Mutating an antibody Fv against a DUF4440 domain-containing protein

The target is a DUF4440 domain-containing protein from Actinomycetes: MDEAMAAERALLSPRVRTSPELSRELLDPGFVEVGQSGRRWDRESMLTELPSMTPTAPIEALDMRGELIAPGVVHLTYTTGSGGARALRGSLWRRDDHGKWRLYYHQGTPAPLSTSTDTGSPPSRESRLR

The starting Fv, numbered sequentially along each chain: VH: EVQLEQSGAELMKPGASVKISCKATGYSLTLDPMEWIKQRPGHSLEWIGEIMLLIDVIYYNEKVKGKVTFTADASSNTAYMQLSSLTSEDSAVYYCARDDQFDSYWGQGTTLTVSS VL: DIELTQSPATLSVTPGDSVSLSCRASQSVGIFLHWYQQKSHESPRLLIKYISFSASGIPSRFSGSGSGTDFTLSINSVETEDFGVYFCQQHLGNSATFGGGTKLDIK

The predicted pose of the binder on its target:
């Protein structure tokens, strides 16, 4: 579980995100992400897009919680913040045949609008799809 | 409370090999990367490379290719850097460092002296 | 290799002065430019990461700015504890490079 959480945080770091070499080490061959528009991303399309998604500010992960929901399967939930924008995130990590954790599924959703919060920053690129 | 404690000073002869250790407390080295940095007297800092155990990646500075080997022992939470075929140019202080997204933590340094 | 050129090599100031230290990269490094401080007989200490983001516990008188190839570390109202050597570092991609350093001396 701690390894899956650390791997999730590694994918948030600017250096890993701009490196297809490093990012590939963390993505399951069957990786899927579903955007707000219903667009699906697979491992290869995500690796092509990750370098161009680098924010101008570091991405902070908040309130990360994990649960082992099956042998070799971890479900993570957390909130990200970057430059004032927030997103709610869920990930499924699964262990491969060599015992390494790979990201199988990820979904990010822009935080709901609130009358008491800063709403001036746009959501992340993957959370802005129509 | 992250602490990196390095092995003590070494006095070595040219042609020998040496292994410098870096013991981590307050975090697991299998979860976060570790970097190694060299500083010769009167010179700037020189990045030697990094080991990322979580994803099985090691990067070396091209200038030290073939001279340096990184290893780690997860059971003792200790990283190692081995230097081979020592010359006087290897005389320096060597640091291990853990680089966080928002901070970094450095060992106290290990002084290596290579002399005939 | 990406080279970093720091200037000046030495800067002599009186406590209370405001100063700017320059770091120039041989090619664009994006946001991957960081600043370290090293006092005599100590390990380096991270000051600024990603051009302008302060590390934990760093006084607000330190700030970073710049883009592309030209970067600046600013110290507002230098204090006696600030004397030492300042290094910039780039970590774009698979390797890192440090600049040659700027020594901040008491005048």
């Amino acid at each position: 579980m701690d390894e899956a959480m650390a791997a999730e945080r590694a994918l948030l770091s600017p250096r890993v995100r701009t490196s297809p070499e490093l990012s590939r080490e963390l993505l399951d061959p069957g990786f899927v992400e579903v955007g707000q528009s219903g667009r699906r991303w697979d491992r290869e399309s995500m690796l092509t897009e990750l370098p161009s998604m680098t924010p101008t500010a570091p991405i902070e992960a908040l309130d990360m919680r994990g649960e082992l929901i099956a042998p070799g399967v971890v479900h993570l939930t957390y909130t990200t913040g970057s430059g004032g924008a927030r997103a709610l995130r869920g990930s499924l990590w699964r262990r491969d045949d060599h015992g390494k954790w790979r990201l199988y599924y990820h979904q990010g959703t822009p935080a709901p609008l609130s009358t008491s919060t800063d709403t001036g920053s746009p959501p992340s690129r993957e959370s802005r799809l129509r | 409370e992250v602490q990196l404690e390095q092995s003590g000073a070494e006095l070595m002869k040219p042609g020998a090999s040496v292994k410098i250790s870096c013991k981590a407390t307050g975090y697991s080295l299998t979860l976060d990367p570790m970097e190694w940095i060299k500083q010769r007297p009167g010179h700037s800092l020189e990045w030697i490379g990094e080991i990322m155990l979580l994803i099985d990646v090691i990067y070396y500075n091209e200038k030290v290719k073939g001279k340096v080997t990184f290893t780690a022992d997860a059971s003792s939470n200790t990283a190692y850097m081995q230097l081979s075929s020592l010359t006087s140019e290897d005389s320096a202080v060597y640091y291990c460092a853990r680089d966080d997204q928002f901070d970094s933590y450095w060992g106290q340094g290990t002084t290596l002296t290579v002399s005939s | 290799d990406i080279e970093l050129t720091q200037s000046p090599a030495t800067l002599s100031v009186t406590p209370g002065d405001s100063v700017s230290l320059s770091c120039r990269a041989s090619q664009s490094v994006g946001i991957f430019l960081h600043w370290y401080q090293q006092k005599s007989h100590e390990s380096p200490r991270l000051l600024i990461k990603y051009i302008s983001f302060s590390a934990s516990g760093i006084p607000s008188r330190f700030s970073g700015s710049g883009s592309g190839t030209d970067f600046t570390l600013s110290i507002n109202s230098v204090e006696t504890e600030d004397f030492g050597v300042y290094f910039c570092q780039q970590h774009l991609g698979n390797s890192a490079t440090f600049g040659g350093g700027t020594k901040l001396d008491i005048k």

All structures and binding outcomes here are computed predictions, and none comes from an assay.

1. Problem: What happens when heavy-chain Glu50→Ser is paired with light-chain Tyr50→Phe? Solution: The candidate is a far poorer predicted binder than the starting design. Ser50 offers target Arg15 a hydrogen bond in place of a salt bridge, while Phe50 keeps the tyrosine's contacts with target Pro14 and Pro58. The lost charge is a plausible cause, although heavy-chain Glu35 picks up a salt bridge to that arginine and neither mutation is tested alone.

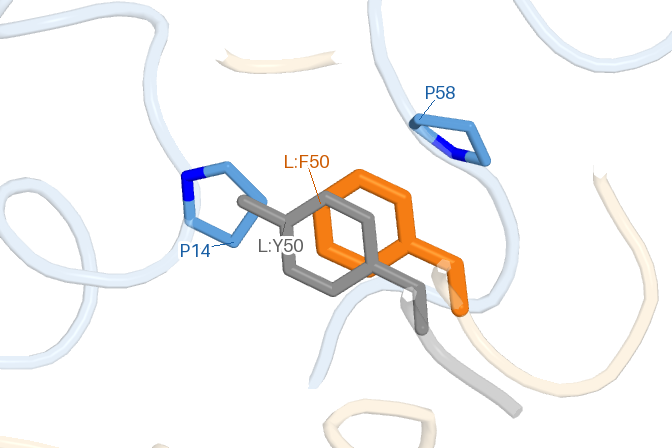
Light-chain Tyr50→Phe beside target Pro14 and Pro58, with the old side chain gray, the new one orange and target residues blue. Dashes in these pictures mark polar contacts in a single prediction; some don't hold up in repeat predictions, and the text doesn't count them.

2. Problem: How does a larger ring, light-chain Phe32→Trp, fare? Solution: It is far inferior by the score. The phenylalanine rests against target Pro14, Arg15 and Thr18, whereas the tryptophan keeps only Pro14 and reaches target Pro55. Neighboring light-chain Ile31 also loses Pro14, which suggests that the extra bulk disturbs the loop's fit.

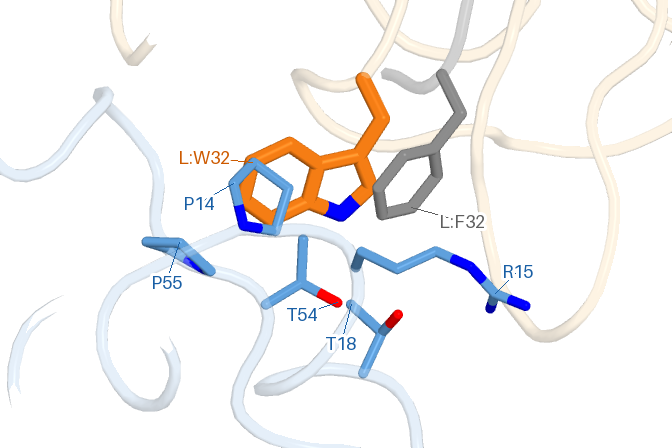
Light-chain Phe32→Trp with target Pro14, Arg15, Thr18 and Pro55.

3. Problem: What does heavy-chain Tyr59→His do? Solution: Predicted binding is about the same, and the starting design remains the current lead. Histidine preserves the hydrogen bond to target Glu21 but gives up the tyrosine's packing against Glu21 and Leu22. A smaller polar ring seems sufficient here.

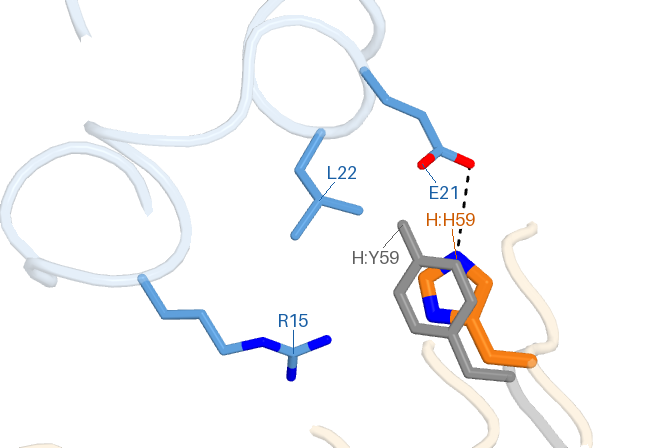
Heavy-chain Tyr59→His near target Arg15, Glu21 and Leu22.

4. Problem: What comes of combining light-chain His91→Tyr and Gly93→Trp? Solution: The result is a much poorer predicted binder. Both positions keep their hydrogen bonds to target Arg15, and Trp93 adds contacts with target Ser19 and Glu21, so the contacts do not explain the drop. The larger residues may strain the loop, particularly since glycine allows backbone shapes that others resist.

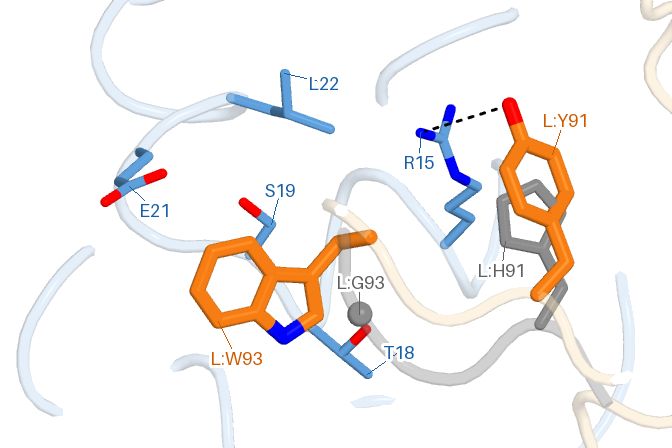
Light-chain His91→Tyr and Gly93→Trp with target Arg15, Ser19 and Glu21.

5. Problem: How does heavy-chain Gln101→Phe compare with the current lead? Solution: By the score, it is inferior. Glutamine hydrogen-bonds to the backbone of target Ile59, which a phenyl ring cannot do. The ring leans on target Pro58 instead, and heavy-chain Phe102 loses contact with target Glu60. The new packing apparently fails to repay these losses.

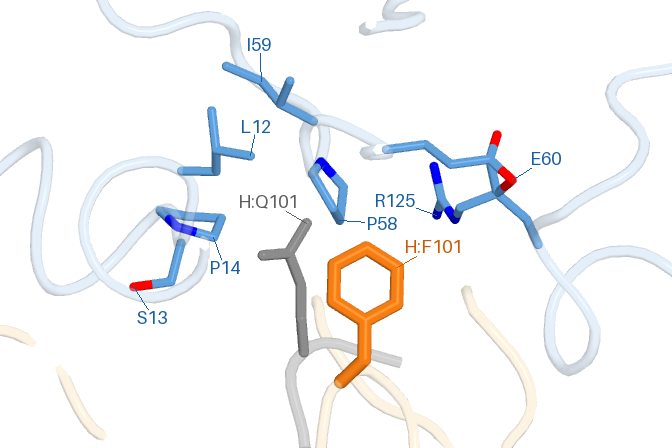
Heavy-chain Gln101→Phe beside target Pro58, Ile59 and Glu60.

6. Problem: What follows from heavy-chain Thr30→Val together with light-chain Phe32→Asn? Solution: This candidate is a better predicted binder and becomes the current lead, carrying both mutations forward. Val30 brushes target Glu3, where threonine had no steady contact. Asn32 only grazes target Pro14 and Arg15, giving up the ring's fuller packing, but light-chain Ile31 gains target Ala57 and Pro58. A smaller neighbor may let that isoleucine settle against the target loop, though neither mutation can take the credit alone.

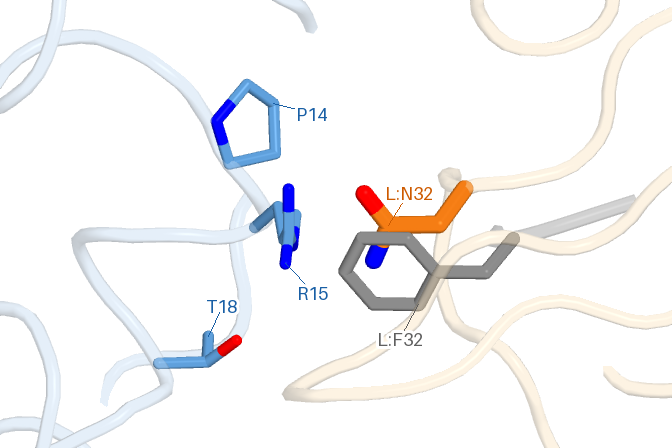
Light-chain Phe32→Asn with target Pro14, Arg15 and Thr18.

7. Problem: Where do light-chain Asn32→Asp and Phe53→Met take the design? Solution: It stays about level by the score, so neither is kept. Asp32 skims target Arg15 without forming a salt bridge, and Met53 takes over the ring's nonpolar contact with target Pro58. Light-chain His91 loses its hydrogen bond to Arg15 with little net effect.

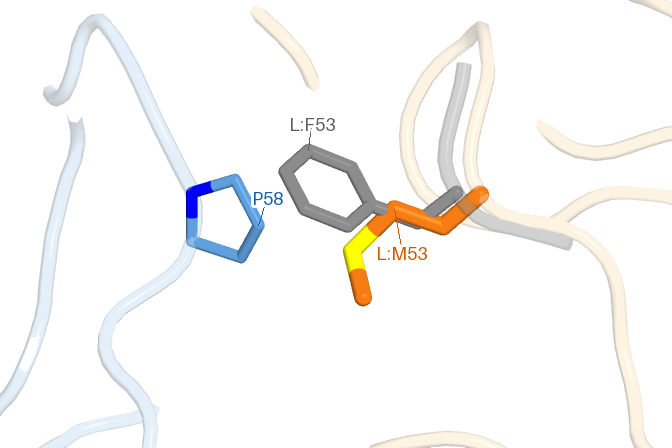
Light-chain Phe53→Met next to target Pro58.

8. Problem: What is the effect of heavy-chain Leu54→Lys? Solution: It yields a far poorer predicted binder. Leucine lies against Glu3, Ala6 and Ala7 on a target helix, and lysine exchanges all of that for a hydrogen bond to the Glu3 backbone. The alanines present a nonpolar patch that probably suits a branched hydrocarbon better than a flexible, charged side chain.

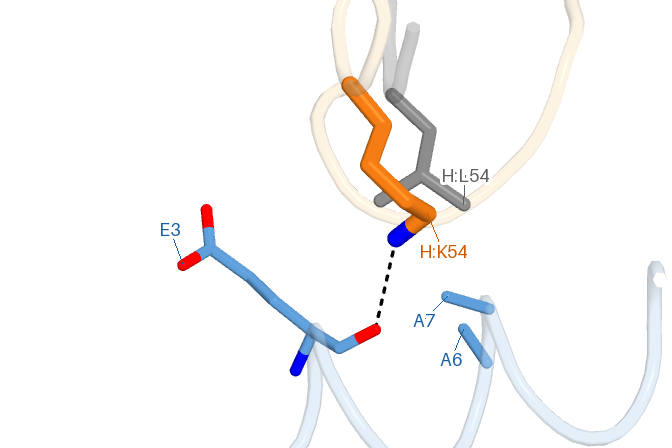
Heavy-chain Leu54→Lys with target Glu3, Ala6 and Ala7.

9. Problem: Does adding a hydroxyl through heavy-chain Phe102→Tyr change anything? Solution: The candidate is a comparable predicted binder, and the current lead stands. Phenylalanine contacts target Pro58, Glu60 and Arg125, while tyrosine only lightly meets Glu60 and Ala61. Gains elsewhere may compensate, including a hydrogen bond from the backbone of heavy-chain Leu53 to target Lys100.

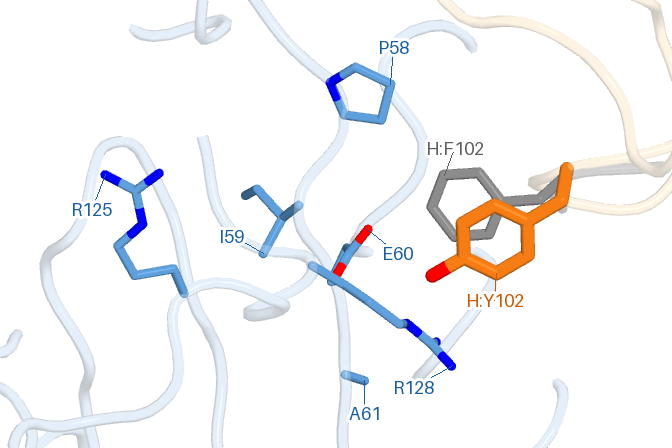
Heavy-chain Phe102→Tyr among target Pro58, Glu60, Ala61 and Arg125.

10. Problem: How do heavy-chain Leu31→His and light-chain Gly93→Trp perform together? Solution: The pair is markedly inferior by the score. Leucine covers target Asp2, Glu3 and Ala6, but histidine retains only Ala6. Trp93 keeps the backbone bond to target Arg15 and again reaches Ser19 and Glu21, while light-chain His91 loses its bond to the arginine. Both candidates with Trp93 fall steeply, making it a suspect, but the lost leucine packing could matter as much.

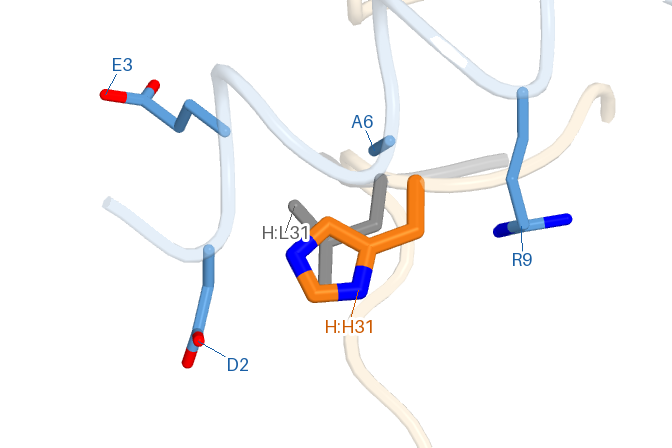
Heavy-chain Leu31→His near target Asp2, Glu3, Ala6 and Arg9.

11. Problem: What about an acidic side chain, light-chain His91→Asp? Solution: This is a poorer predicted binder. Histidine both lies against target Arg15 and hydrogen-bonds to it, whereas aspartate makes only glancing contact. Opposite charges attract, but this short side chain seems badly placed for a salt bridge, and a new backbone bond from light-chain Asn94 to the arginine does not make up the difference.

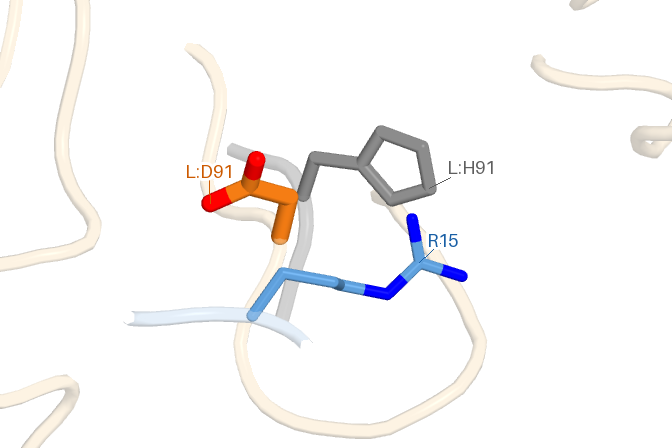
Light-chain His91→Asp beside target Arg15.

12. Problem: How does the design respond to light-chain Ile31→Phe? Solution: It becomes a much poorer predicted binder. Isoleucine touches target Pro14 and the whole stretch from Pro55 to Pro58, while phenylalanine holds only Pro14 and Pro55. Both residues are hydrophobic, so shape is the likely issue, with a flat ring fitting this loop less well than a compact branch.

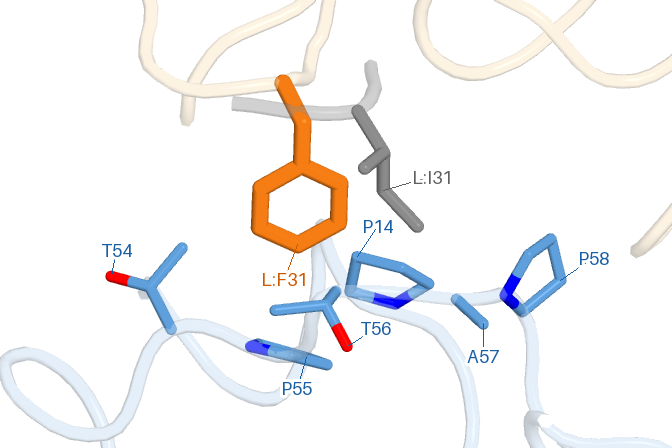
Light-chain Ile31→Phe with target Pro14 and Thr54 through Pro58.

13. Problem: What results from heavy-chain Asp56→Glu plus Gln101→Met? Solution: The candidate is inferior to the current lead by the score. Glu56 keeps the negative charge yet loses the salt bridge to target Lys100. Met101 trades the hydrogen bond with the backbone of target Ile59 for contact with target Leu12 and Ser13. That echoes the phenylalanine at position 101, although either mutation could be responsible.

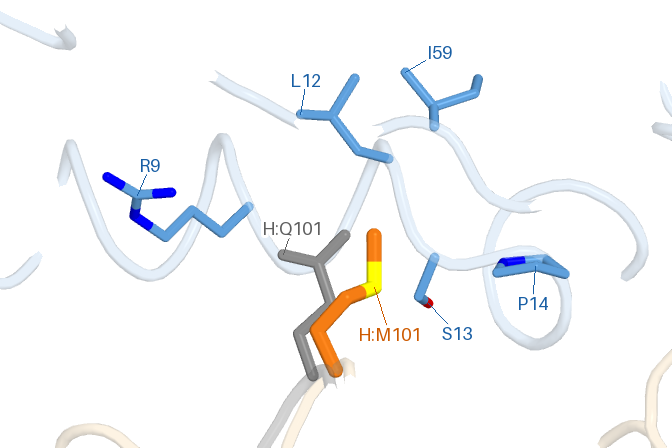
Heavy-chain Gln101→Met near target Leu12, Ser13 and Ile59.

14. Problem: What does heavy-chain Ile55→Arg bring? Solution: By the score, it is far inferior. Isoleucine nestles against target Glu25 and Leu26. Arginine keeps Leu26 and forms a salt bridge with Glu25, but adjacent heavy-chain Leu54 loses target Ala6. Accommodating a long, charged side chain may cost more than the bridge returns.

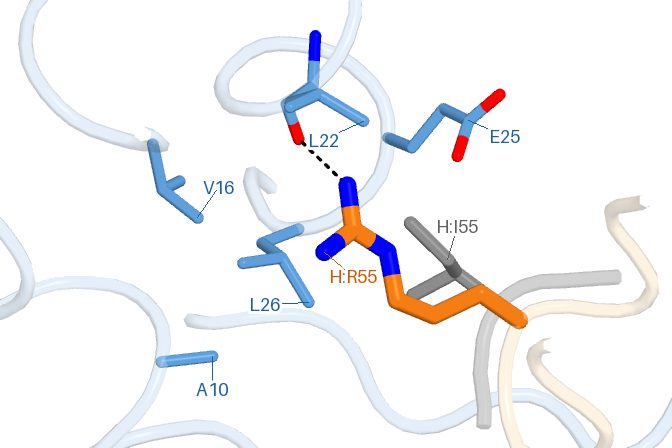
Heavy-chain Ile55→Arg with target Leu22, Glu25 and Leu26.

15. Problem: How does heavy-chain Asp56→Gly fare alongside light-chain Phe53→Asn? Solution: Predicted binding is essentially unchanged, and neither mutation is adopted. Gly56 loses the salt bridge to target Lys100, and Asn53 leaves target Pro58 to hydrogen-bond with the backbone of target Thr56. Light-chain Ile31 also sheds much of its packing. New hydrogen bonds elsewhere, to target Lys100, Thr18 and the Arg15 backbone, may balance these losses.

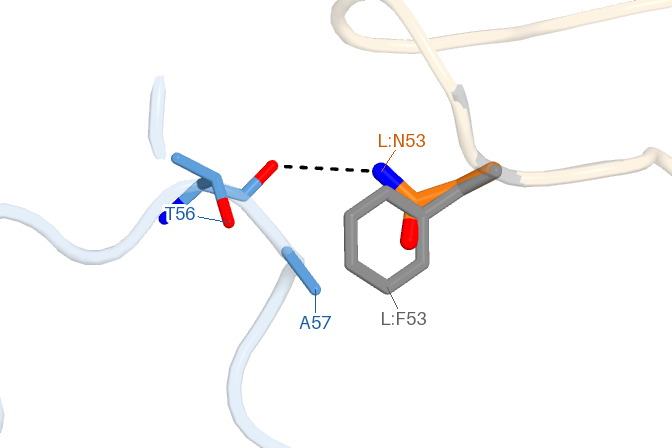
Light-chain Phe53→Asn by target Thr56 and Ala57, with the old binder superimposed on the new pose.

16. Problem: What happens with heavy-chain Ser28→Arg? Solution: The candidate is a better predicted binder and becomes the current lead. Serine has no lasting contact with the target, whereas arginine lies along target Asp2 and forms salt bridges with Asp2 and Glu3. Its length and charge appear to recruit this acidic patch without displacing other contacts.

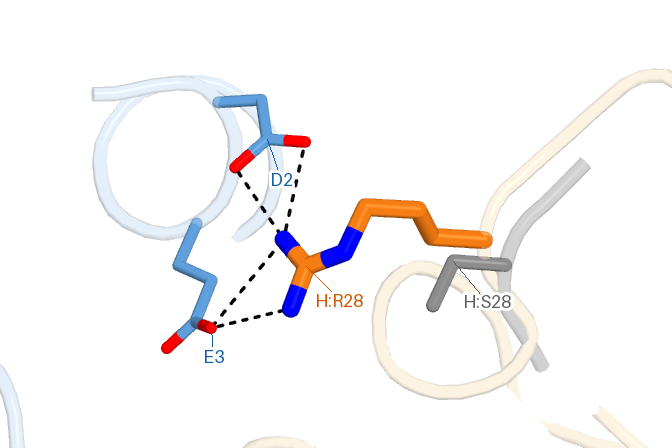
Heavy-chain Ser28→Arg beside target Asp2 and Glu3.

The best design overall is candidate 16, which carries heavy-chain Ser28→Arg and Thr30→Val with light-chain Phe32→Asn. It is a far better predicted binder than the start, and its interface is modelled with confidence.

Its sequence: VH: EVQLEQSGAELMKPGASVKISCKATGYRLVLDPMEWIKQRPGHSLEWIGEIMLLIDVIYYNEKVKGKVTFTADASSNTAYMQLSSLTSEDSAVYYCARDDQFDSYWGQGTTLTVSS VL: DIELTQSPATLSVTPGDSVSLSCRASQSVGINLHWYQQKSHESPRLLIKYISFSASGIPSRFSGSGSGTDFTLSINSVETEDFGVYFCQQHLGNSATFGGGTKLDIK

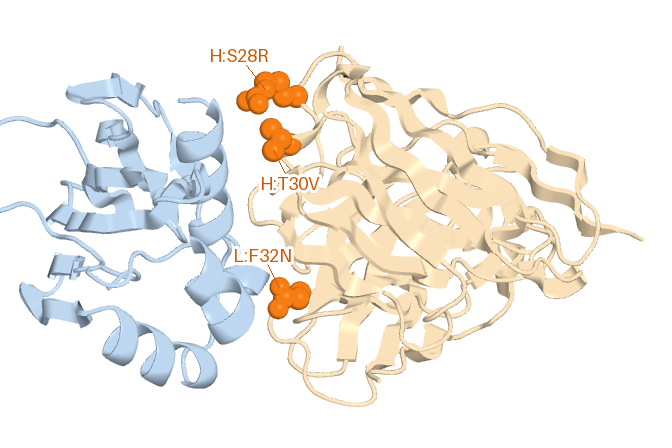
The final complex, with the target pale blue, the binder pale orange and the side chains that differ from the start as orange spheres.

For this target, the predictions favor branched nonpolar side chains at the main packing sites. Heavy-chain Leu31 and Leu54 cover the target helix from Asp2 to Ala7, heavy-chain Ile55 meets target Glu25 and Leu26, and light-chain Ile31 spans target Pro14 and the Pro55 to Pro58 loop. Rings at light-chain 50 and heavy-chain 102 add contact with target Pro58.

They also favor well-placed polar partners: heavy-chain Arg28 for target Asp2 and Glu3, and heavy-chain Glu50, light-chain His91 and the light-chain Gly93 backbone for target Arg15. Glutamine is preferred to the nonpolar residues tried at heavy-chain 101, although its hydrogen bond is not among the final model's contacts. A small polar residue seems to suit light-chain 32, while light-chain 53 and heavy-chain 56, 59 and 102 allow some variation.

The predictions argue against long, positively charged residues at heavy-chain 54 and 55, phenylalanine at light-chain 31, tryptophan at light-chain 32, aspartate at light-chain 91 and, less certainly, added bulk at light-chain 93. Here, a new salt bridge is favored when it comes from an unused position and leaves the existing packing intact.